A phenylalanine juts from a strand of the target, a DUF4406 domain-containing protein from Lachnospiraceae, and both a helix and a strand of the starting 67-residue minibinder lean on it. All structures and outcomes here come from model predictions, and none from experiment.

Target: MRKPERHPGMPYVPRLGTVYKAGGSIFRILFGKETAENSIAGGEGRMKIYISGAITGTDDYMERFREAEEKLTAAGHQVYNPAYANSFMPEGTTYEEYMKVAFTLLEIADTIYMLEGWQDSRGANREYGYAVAKGYTIMEERRQRRKGD

Starting binder: MNEYEFSMTRRGRRFRITIETDSDEPPSLADFVPAVLALAKRPGSATVIEEREDGVYVHIVTVEELP

A model of the two together, with the target as the first chain:
């Protein structure tokens, strides 16, 4: 006769939905029963995410890249931030040298995260085209809808 | 609620992402990546509760697969 047993080491599934922290907030996801329990758990593969976007000539581009990096890292992904990498380059670094470093980081990644306004950046458009051609996961930041004002 | 649209392409599949929010601030897709990835497996909607220092906000995330 078989005994009922608890499997040692099985994860305890919480009653509440999946919880995570991002950008100074606590987020709780409420799915239907089956999906909520696995939404952030190790069932998802960890992505290697390259952040792409326009660098608009003020310090706010660094903040936009940093904010995205913090949120994506908090979700458990590896993040490659070219704006941060660029900050260590010596004076006199050329556009093509920056792009060479950027493409090295992009080639390591499997996912590209396109910041709002990226369409205005020649560098971001080059990166986008590469990602499309290679079949990357592509996430494009917010387009505001006209309805709902 | 205000409504915002985003997009994702993943593993050859294309998705429209809609986030409805009672917050006055436009949402950042990065904050919702965990919900988006989970919904991409089984397209549909989920409610996401955000606790900020200044209050609690409700978001409804919908992921639709495009042809």
């Amino acid at each position: 006769m078989r005994k009922p047993e608890r499997h040692p080491g099985m994860p305890y599934v919480p009653r509440l939905g999946t919880v995570y922290k991002a950008g100074g907030s606590i987020f709780r996801i409420l799915f239907g029963k089956e999906t909520a329990e696995n939404s952030i758990a190790g069932g998802e593969g960890r992505m290697k995410i390259y952040i792409s976007g326009a660098i608009t000539g003020t310090d706010d581009y660094m903040e936009r890249f940093r904010e995205a990096e913090e949120k994506l890292t908090a979700a458990g992904h590896q993040v490659y931030n070219p704006a941060y990498a660029n900050s260590f380059m010596p004076e006199g670094t050329t556009y093509e040298e920056y792009m060479k470093v950027a493409f090295t980081l992009l080639e390591i990644a499997d996912t590209i995260y396109m910041l709002e306004g990226w369409q205005d950046s020649r560098g971001a458009n080059r990166e986008y085209g590469y990602a499309v051609a290679k079949g990357y996961t592509i996430m494009e930041e917010r387009r505001q809808r006209r309805k709902g004002d | 609620m205000n409504e915002y649209e985003f997009s994702m392409t993943r593993r050859g599949r294309r998705f429209r992402i809609t986030i409805e929010t009672d917050s006055d601030e436009p949402p950042s897709l990065a904050d919702f990546v965990p919900a988006v990835l989970a919904l991409a497996k089984r397209p549909g909607s989920a409610t996401v509760i955000e606790e900020r220092e200044d209050g609690v906000y409700v978001h409804i995330v919908t992921v639709e697969e495009l042809p």

That residue is the target's Phe27. The binder's third strand pairs with target residues 26–30, its first strand runs along target residues 138–143, and its helix lies between them, against the target's Tyr20, Lys71 and Tyr113. Each round mutates the reference, meaning the best design so far.

## Round 1

Arg10→Leu + Ala38→Leu. The binder's Arg10 hydrogen-bonds to the target's Thr137, and its helical Ala38 rests against the target's Phe31. Modelled with the target, the variant is seemingly a far weaker binder. It finds no reliable placement. Leucine cannot make arginine's hydrogen bond and may crowd the space alanine fills. The starting design stays the reference.

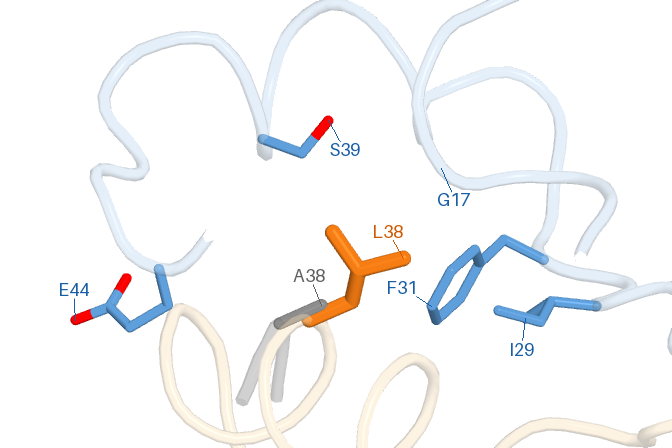
Ala38→Leu near the target's Ile29, Phe31 and Glu44, with the old side chain gray, the new one orange and target residues blue. The close-ups each come from a single predicted structure, whose polar contacts are dashed; the text counts only contacts that most of the models share.

## Round 2

Glu3→Asp + Ile49→Trp + Glu50→Gln. Glu3 forms a salt bridge with the target's Arg145, while on the third strand Ile49 touches the target's Leu30 and Glu50 its Ser25 and Phe27. Interaction is predicted to be favoured, and all three mutations enter the reference. Trp49 keeps the backbone pairing and extends to the target's Val13 and Pro14, plausibly burying more nonpolar surface. Gln50 preserves the old contacts, Asp3 loses the salt bridge, and the binder's Ser45 gains a backbone bond to the target's Gly32.

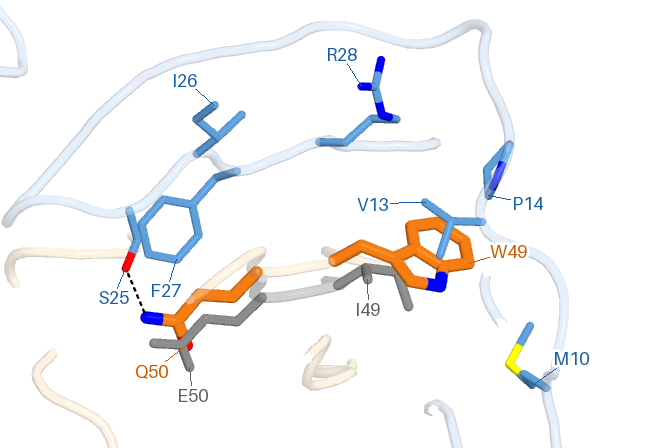
Ile49→Trp and Glu50→Gln beside the target's Val13, Pro14, Ser25 and Phe27.

## Round 3

Arg10→Ala + Leu39→Ser. Arg10 bonds to the target's Thr137, and the helix's Leu39 lies against the target's Phe31. The predicted effect on binding is strongly unfavorable. The model cannot settle on a complex, perhaps because shortening both side chains removes a polar anchor and a hydrophobic contact together.

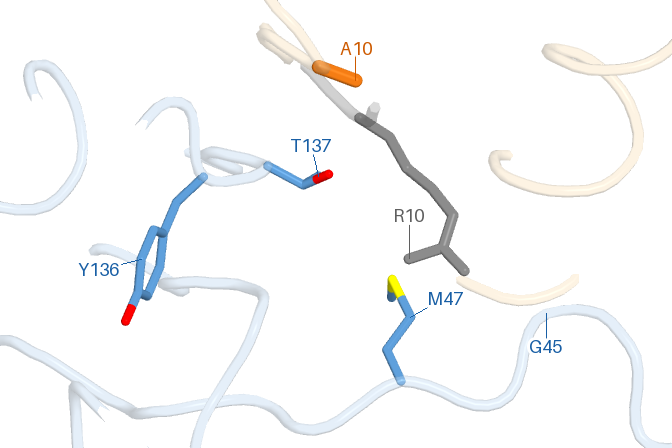
Arg10→Ala near the target's Met47, Tyr136 and Thr137.

## Round 4

Arg10→Pro + Leu29→Phe + Ser45→Ile. Arg10 meets the target's Thr137, Leu29 its Tyr113, and Ser45 its Gly32 backbone. The modelled variant appears to bind much more weakly. The binder shifts, bringing Pro10 and Phe29 to the target's Phe88, and Ser7 loses its pairing with the target's Glu140. Proline lacks a backbone NH and probably disturbs the first strand.

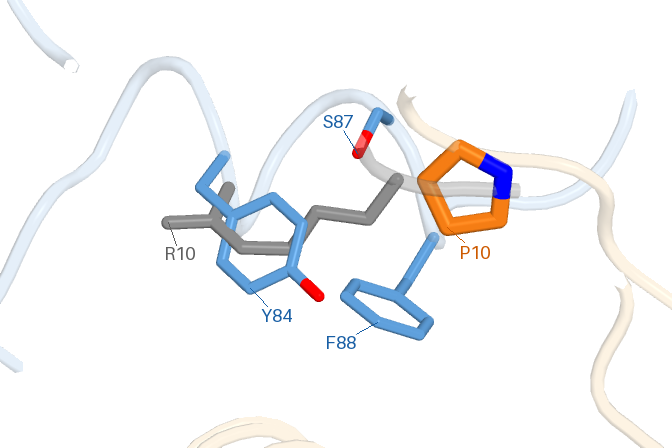
Arg10→Pro by the target's Tyr84, Ser87 and Phe88, with the old binder laid onto the new pose.

## Round 5

Gly44→Tyr + Thr47→Ser. On the third strand, Gly44 has no lasting target contact and Thr47 pairs with the target's Leu30 backbone. Interaction is expected to be disfavoured. Ser47 keeps the pairing and Tyr44 only grazes the target's Glu34 and Thr35, while Trp49 leaves the target's Pro14. Losing glycine's flexibility or threonine's preference for strands could explain the slippage.

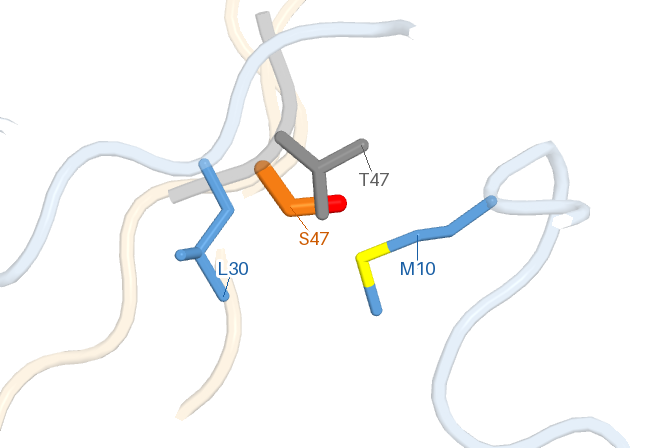
Thr47→Ser near the target's Met10 and Leu30.

## Round 6

Ser7→Val + Asp31→Thr + Gln50→Arg. Ser7 pairs with the target's Glu140, the helix's Asp31 forms a salt bridge with the target's Lys71, and Gln50 touches its Ser25 and Phe27. The computed effect on binding is unfavorable. Val7 and Arg50 retain the old contacts, but neutral Thr31 gives up Lys71, so the missing charge pair is a likely contributor.

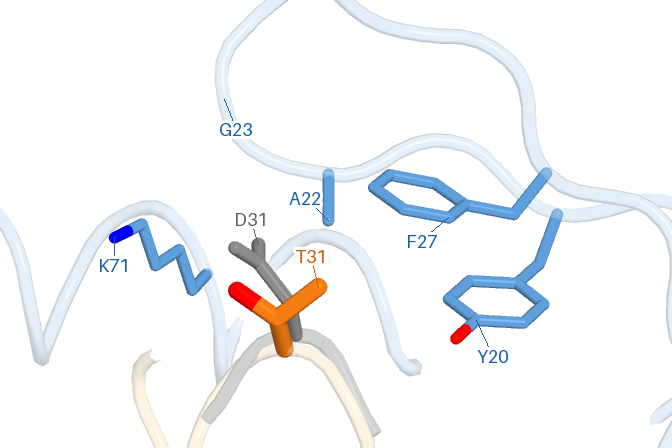
Asp31→Thr among the target's Tyr20, Phe27 and Lys71.

## Round 7

Ser28→Asp + Phe32→Tyr + Val33→Tyr + Ala46→Leu. Ser28 skims the target's Lys71, Tyr113 and Glu141. Phe32 touches the target's Phe27, Val33 its Leu72 and Met139, and Ala46 its Phe31. The model suggests a far weaker binder, and offers no dependable complex. Enlarging several nonpolar contacts at once probably overfills the interface, though no single mutation can be blamed.

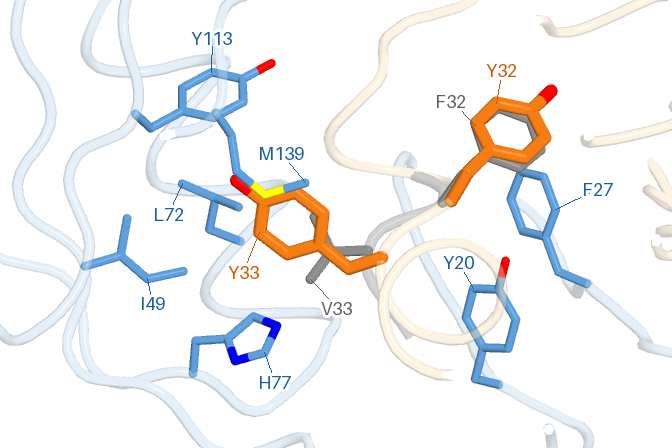
Val33→Tyr and Phe32→Tyr near the target's Phe27, Leu72 and Met139.

## Round 8

Ser7→Gln + Pro26→Val + Pro34→Val. Ser7 pairs with the target's Glu140, the loop's Pro26 makes no consistent contact, and the helix's Pro34 sits against the target's Tyr20, Ile40 and Ala75. Binding is predicted to be disfavoured. Gln7 keeps the pairing, Val26 reaches the target's Arg143, and Val34 trades the target's Ile40 for Ile29. These contacts do not explain the decline.

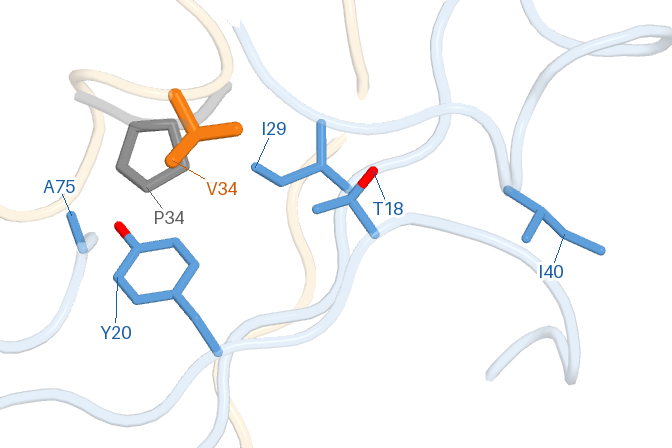
Pro34→Val among the target's Tyr20, Ile29, Ile40 and Ala75.

## Round 9

Tyr4→Phe + Arg10→Leu. Tyr4 brushes the target's Arg143 and Arg145, and Arg10 bonds to its Thr137. The predicted effect is unfavorable for binding. Phe4 remains marginal, and Leu10 still touches Thr137 but lacks the hydrogen bond, which may account for the drop. A complex does form with Leu10 here, hinting that Ala38→Leu added to the trouble in round 1.

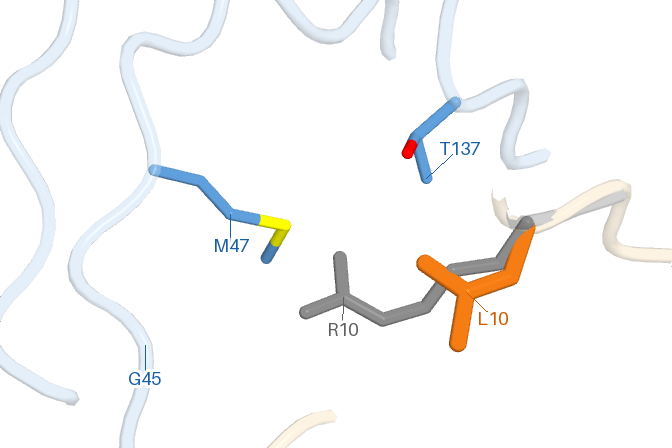
Arg10→Leu beside the target's Met47 and Thr137.

## Round 10

Pro27→Arg + Leu37→Tyr. The loop's Pro27 has no regular target partner, while the helix's Leu37 nestles against the target's Met47 and Met139. The variant is seemingly a much weaker binder in the model. Its position on the target is unresolved. A rigid, polar-tipped ring may fit poorly between the methionines, and removing proline may loosen the loop.

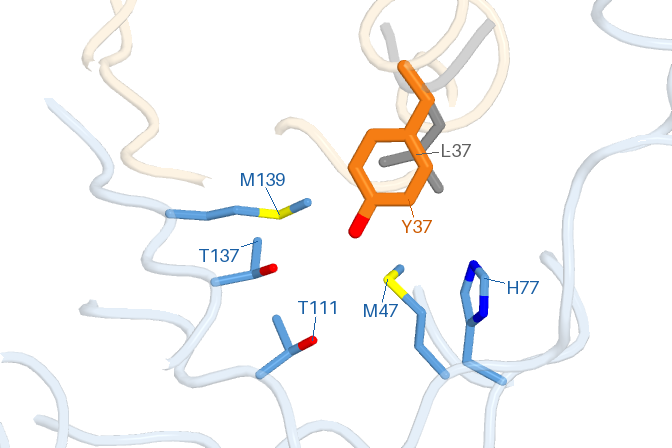
Leu37→Tyr near the target's Met47, His77 and Met139.

## Round 11

Asp3→Leu + Glu5→Lys + Ser28→Gly + Ala30→Val. Asp3 and Glu5 lightly touch the target's arginine-rich tail, and Ser28 skims its Lys71. Ala30 sits against the target's Lys71, Leu72 and Tyr113. Interaction is computed to be strongly disfavoured. Val30 adds the target's Ala68, but Pro34 loses the target's Ala75 and Gly28 loses contact. Valine may wedge the helix outward, and replacing acids probably weakens attraction to the basic tail.

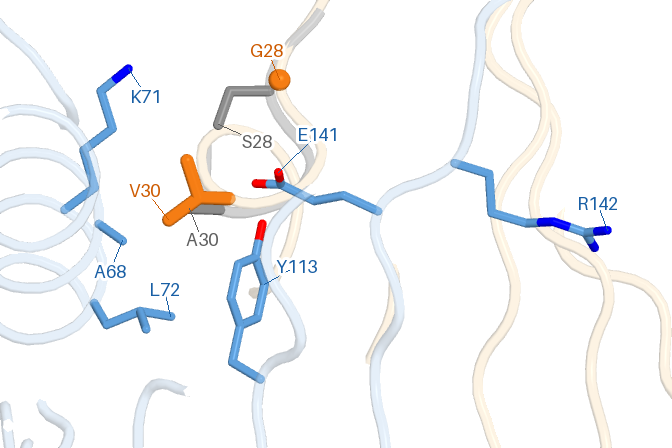
Ala30→Val and Ser28→Gly near the target's Ala68, Lys71, Leu72 and Tyr113.

## Round 12

Asp22→Glu + Arg42→Asn. Both sit in loops, Asp22 without a steady partner and Arg42 in a salt bridge with the target's Glu37. The predicted effect is favorable for binding, and both mutations join the reference. Glu22 stays free, Asn42 only brushes the target's Thr35, Glu37 and Asn38, and the binder's Ser28 settles against the target's Lys71. The salt bridge appears dispensable, but the contacts give no clear reason for the gain.

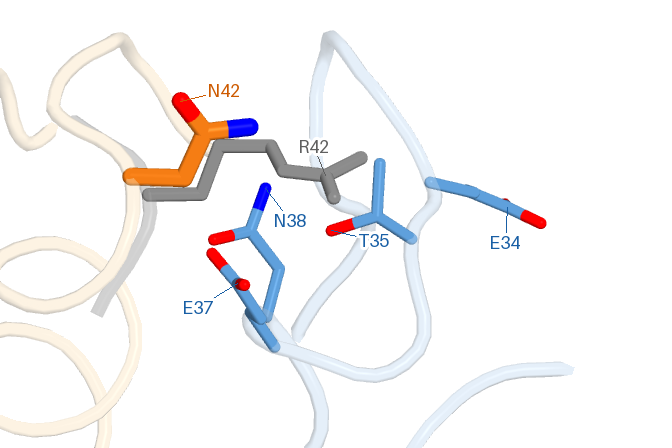
Arg42→Asn beside the target's Thr35, Glu37 and Asn38.

## Round 13

Asp3→Glu + Phe6→His + Glu20→Thr + Pro34→Glu. Asp3 pairs with the target's Arg145 backbone, Phe6 touches its Glu141 and Arg142, and Glu20 has no stable contact. Pro34 meets the target's Tyr20, Ile40 and Ala75. The modelled variant is seemingly a stronger binder and becomes the reference. Glu34 keeps Tyr20 and Ala75 and hydrogen-bonds to the target's His77. His6 bonds to the target's Arg142 backbone, Glu3 pairs with its Arg146, and Thr20 stays free. The new side-chain hydrogen bonds plausibly help, though neither is tested alone.

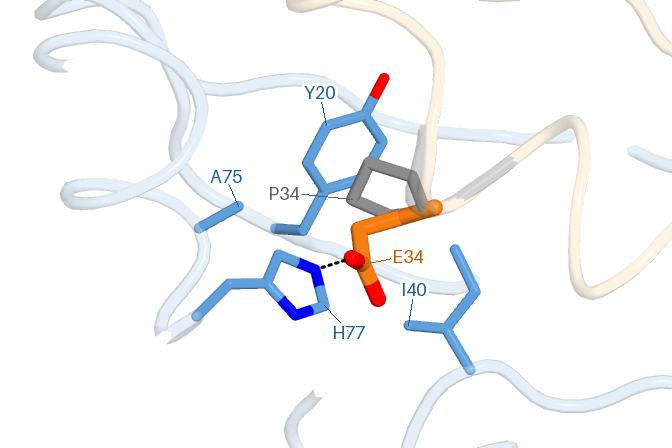
Pro34→Glu among the target's Tyr20, Ile40, Ala75 and His77.

## Round 14

Asn2→Lys + Glu34→Pro + Trp49→Ile. Asn2 touches the target's Arg145, Glu34 bonds to its His77, and Trp49 covers its Pro14 and Arg28. Interaction is predicted to be disfavoured. Lys2 loses contact, Pro34 cannot bond to His77, and Ile49 touches the target's Leu30 in place of Pro14. The decline fits a useful role for Glu34 and Trp49 without separating them.

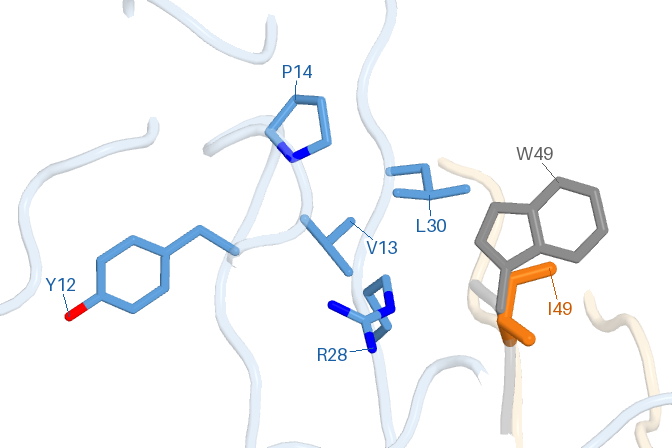
Trp49→Ile near the target's Pro14, Arg28 and Leu30.

## Round 15

Glu5→Met + Glu34→Lys + Leu37→Phe + Ala38→Arg. Glu5 grazes the target's Arg142. Along the helix, Glu34 bonds to the target's His77, Leu37 touches its Met47 and Ala38 its Phe31. The computed effect on binding is strongly unfavorable. Arg38 gains salt bridges to the target's Glu34 and Glu44, and Phe37 reaches its His77 and Met139, but Lys34 lacks the His77 bond. As in rounds 1 and 10, bulk at 37 or 38 may hinder the helix from seating.

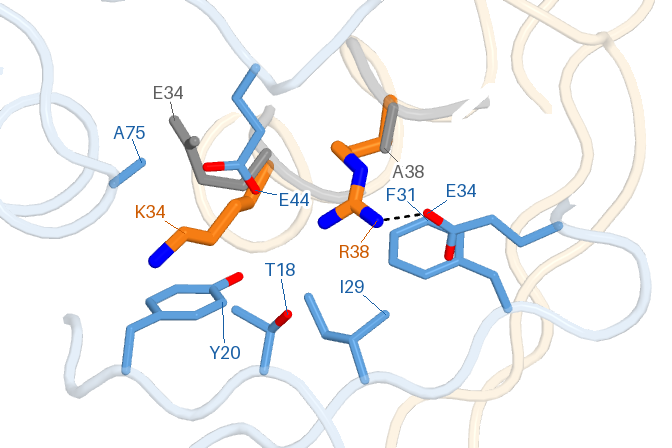
Ala38→Arg and Glu34→Lys near the target's Tyr20, Phe31, Glu34 and Glu44.

## Round 16

Thr9→Asn + Arg10→Lys + Leu29→Ile. Thr9 pairs with the target's Ile138, Arg10 bonds to its Thr137, and Leu29 touches its Tyr113, Met139 and Glu141. The model points to a far weaker binder. Asn9 keeps the pairing, Lys10 exchanges the Thr137 hydrogen bond for a salt bridge to the target's Glu44, and Ile29 loses Met139. Positive charge alone seems insufficient at 10, and leucine's shape may matter at 29.

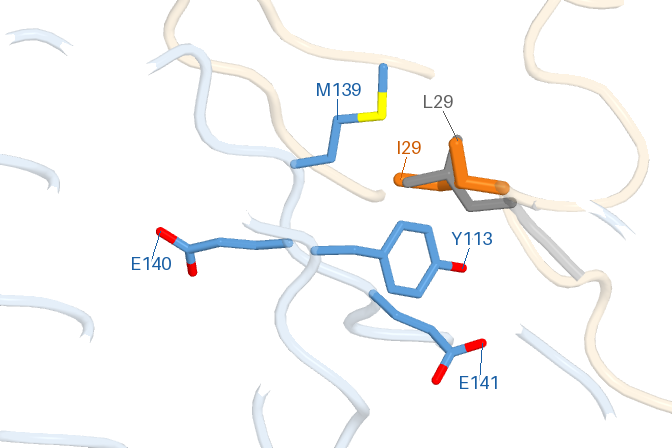
Leu29→Ile beside the target's Tyr113, Met139 and Glu141.

## Round 17

Arg11→Glu + Glu51→Lys + Arg52→Ala. Arg11 has no persistent contact, and Arg52 brushes the target's Ser25. Glu51 pairs with the target's Ile26 and forms a salt bridge with its Arg28. Interaction is expected to be heavily disfavoured. No trustworthy complex emerges. Lysine at 51 would turn attraction to Arg28 into repulsion, a plausible cause.

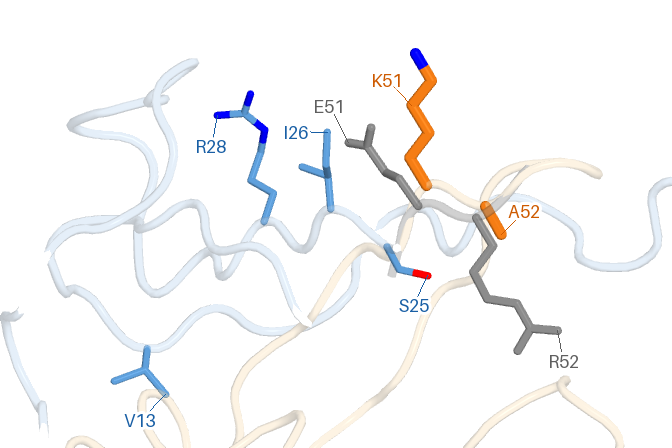
Glu51→Lys and Arg52→Ala near the target's Ser25, Ile26 and Arg28.

## Round 18

Glu22→Arg + Leu39→Pro + Ile60→Val. Glu22 skims the target's Lys3, Leu39 lies against its Phe31, and Ile60 makes no lasting target contact. The predicted effect is very unfavorable for binding. Pro39 leaves Phe31 for the target's Gly43, while Arg22 and Val60 lack partners. Proline probably distorts the helix, and, like serine in round 3, removes leucine's hydrophobic reach.

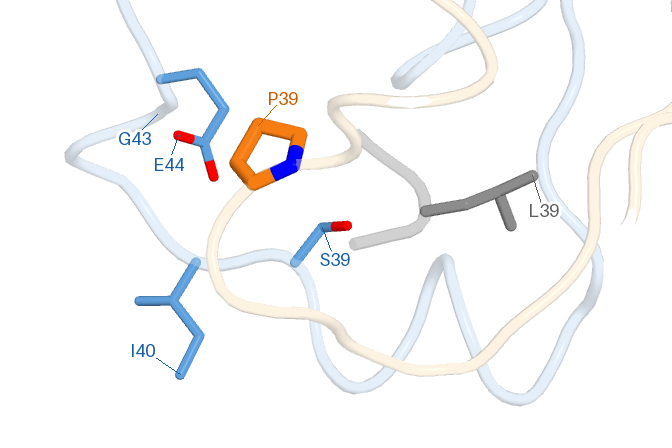
Leu39→Pro near the target's Ile40, Gly43 and Glu44, with the old binder laid onto the new pose.

## Round 19

Glu3→Met + Arg11→Glu + Glu34→Gly + His59→Gln. Glu3 pairs with the target's Arg146, and Glu34 meets its Tyr20, Ala75 and His77. Arg11 and His59 have no steady partners. As modelled, the variant is seemingly a much weaker binder. The binder shifts, Met3 pairs with the target's Arg145 instead, and Gly34 loses its contacts. Glycine likely leaves a gap and destabilizes the helix, though Arg11→Glu, shared with round 17, may also contribute.

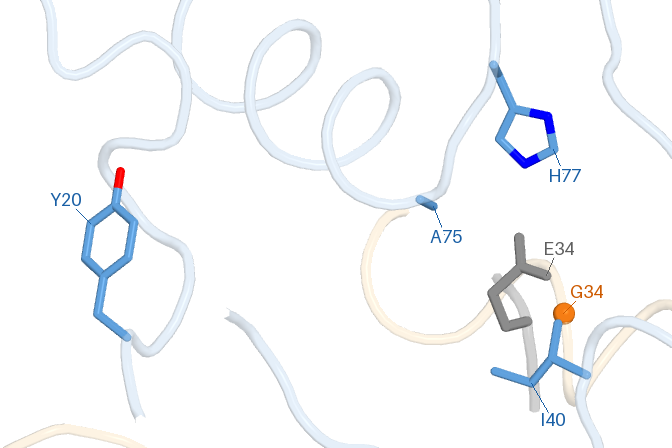
Glu34→Gly near the target's Tyr20, Ala75 and His77.

## The resulting design

The best design is the reference from round 13, predicted to bind far better than the start and with a confidently modelled interface. It carries Phe6→His + Glu20→Thr + Asp22→Glu + Pro34→Glu + Arg42→Asn + Ile49→Trp + Glu50→Gln, with position 3 back at glutamate.

Final binder: MNEYEHSMTRRGRRFRITITTESDEPPSLADFVEAVLALAKNPGSATVWQEREDGVYVHIVTVEELP

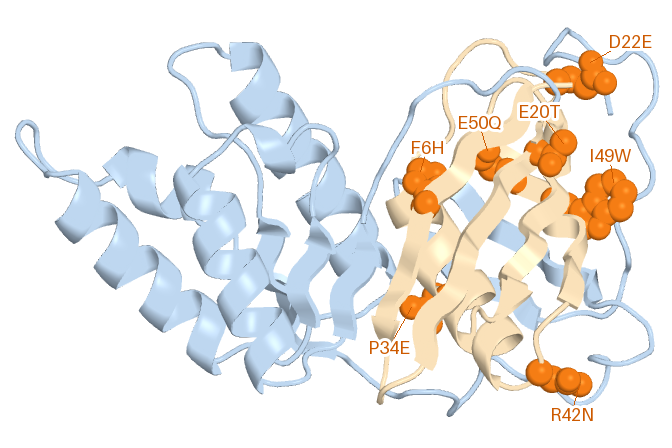
The whole final complex, with the target pale blue, the binder pale orange and side chains that differ from the start as orange spheres.

## What this target wants

Mutations always come in groups here, so preferences at single positions are inferences. The predictions favor a binder that pairs with both target strands, through binder residues 7 and 9 on one side and 45, 47, 49 and 51 on the other. Along these strands they favor Arg10 bonding to the target's Thr137, His6 bonding to its Arg142 backbone, a broad aromatic at 49 over its Pro14, and an acid at 51 facing its Arg28.

On the helix, the predictions favor closely fitting nonpolar side chains: Leu29 and Ala30 at the target's Tyr113, Phe32 at its Phe27, Val33 and Leu37 by its methionines, and Ala38 and Leu39 at its Phe31. Acids suit binder positions 31 and 34, facing the target's Lys71 and His77.

The predictions disfavor designs with extra bulk at binder positions 30, 33, 37 or 38, a replacement for Arg10, proline at 39, glycine at 34, or lysine in place of the acids facing the target's arginines. Added salt bridges do not rescue designs that lose these features.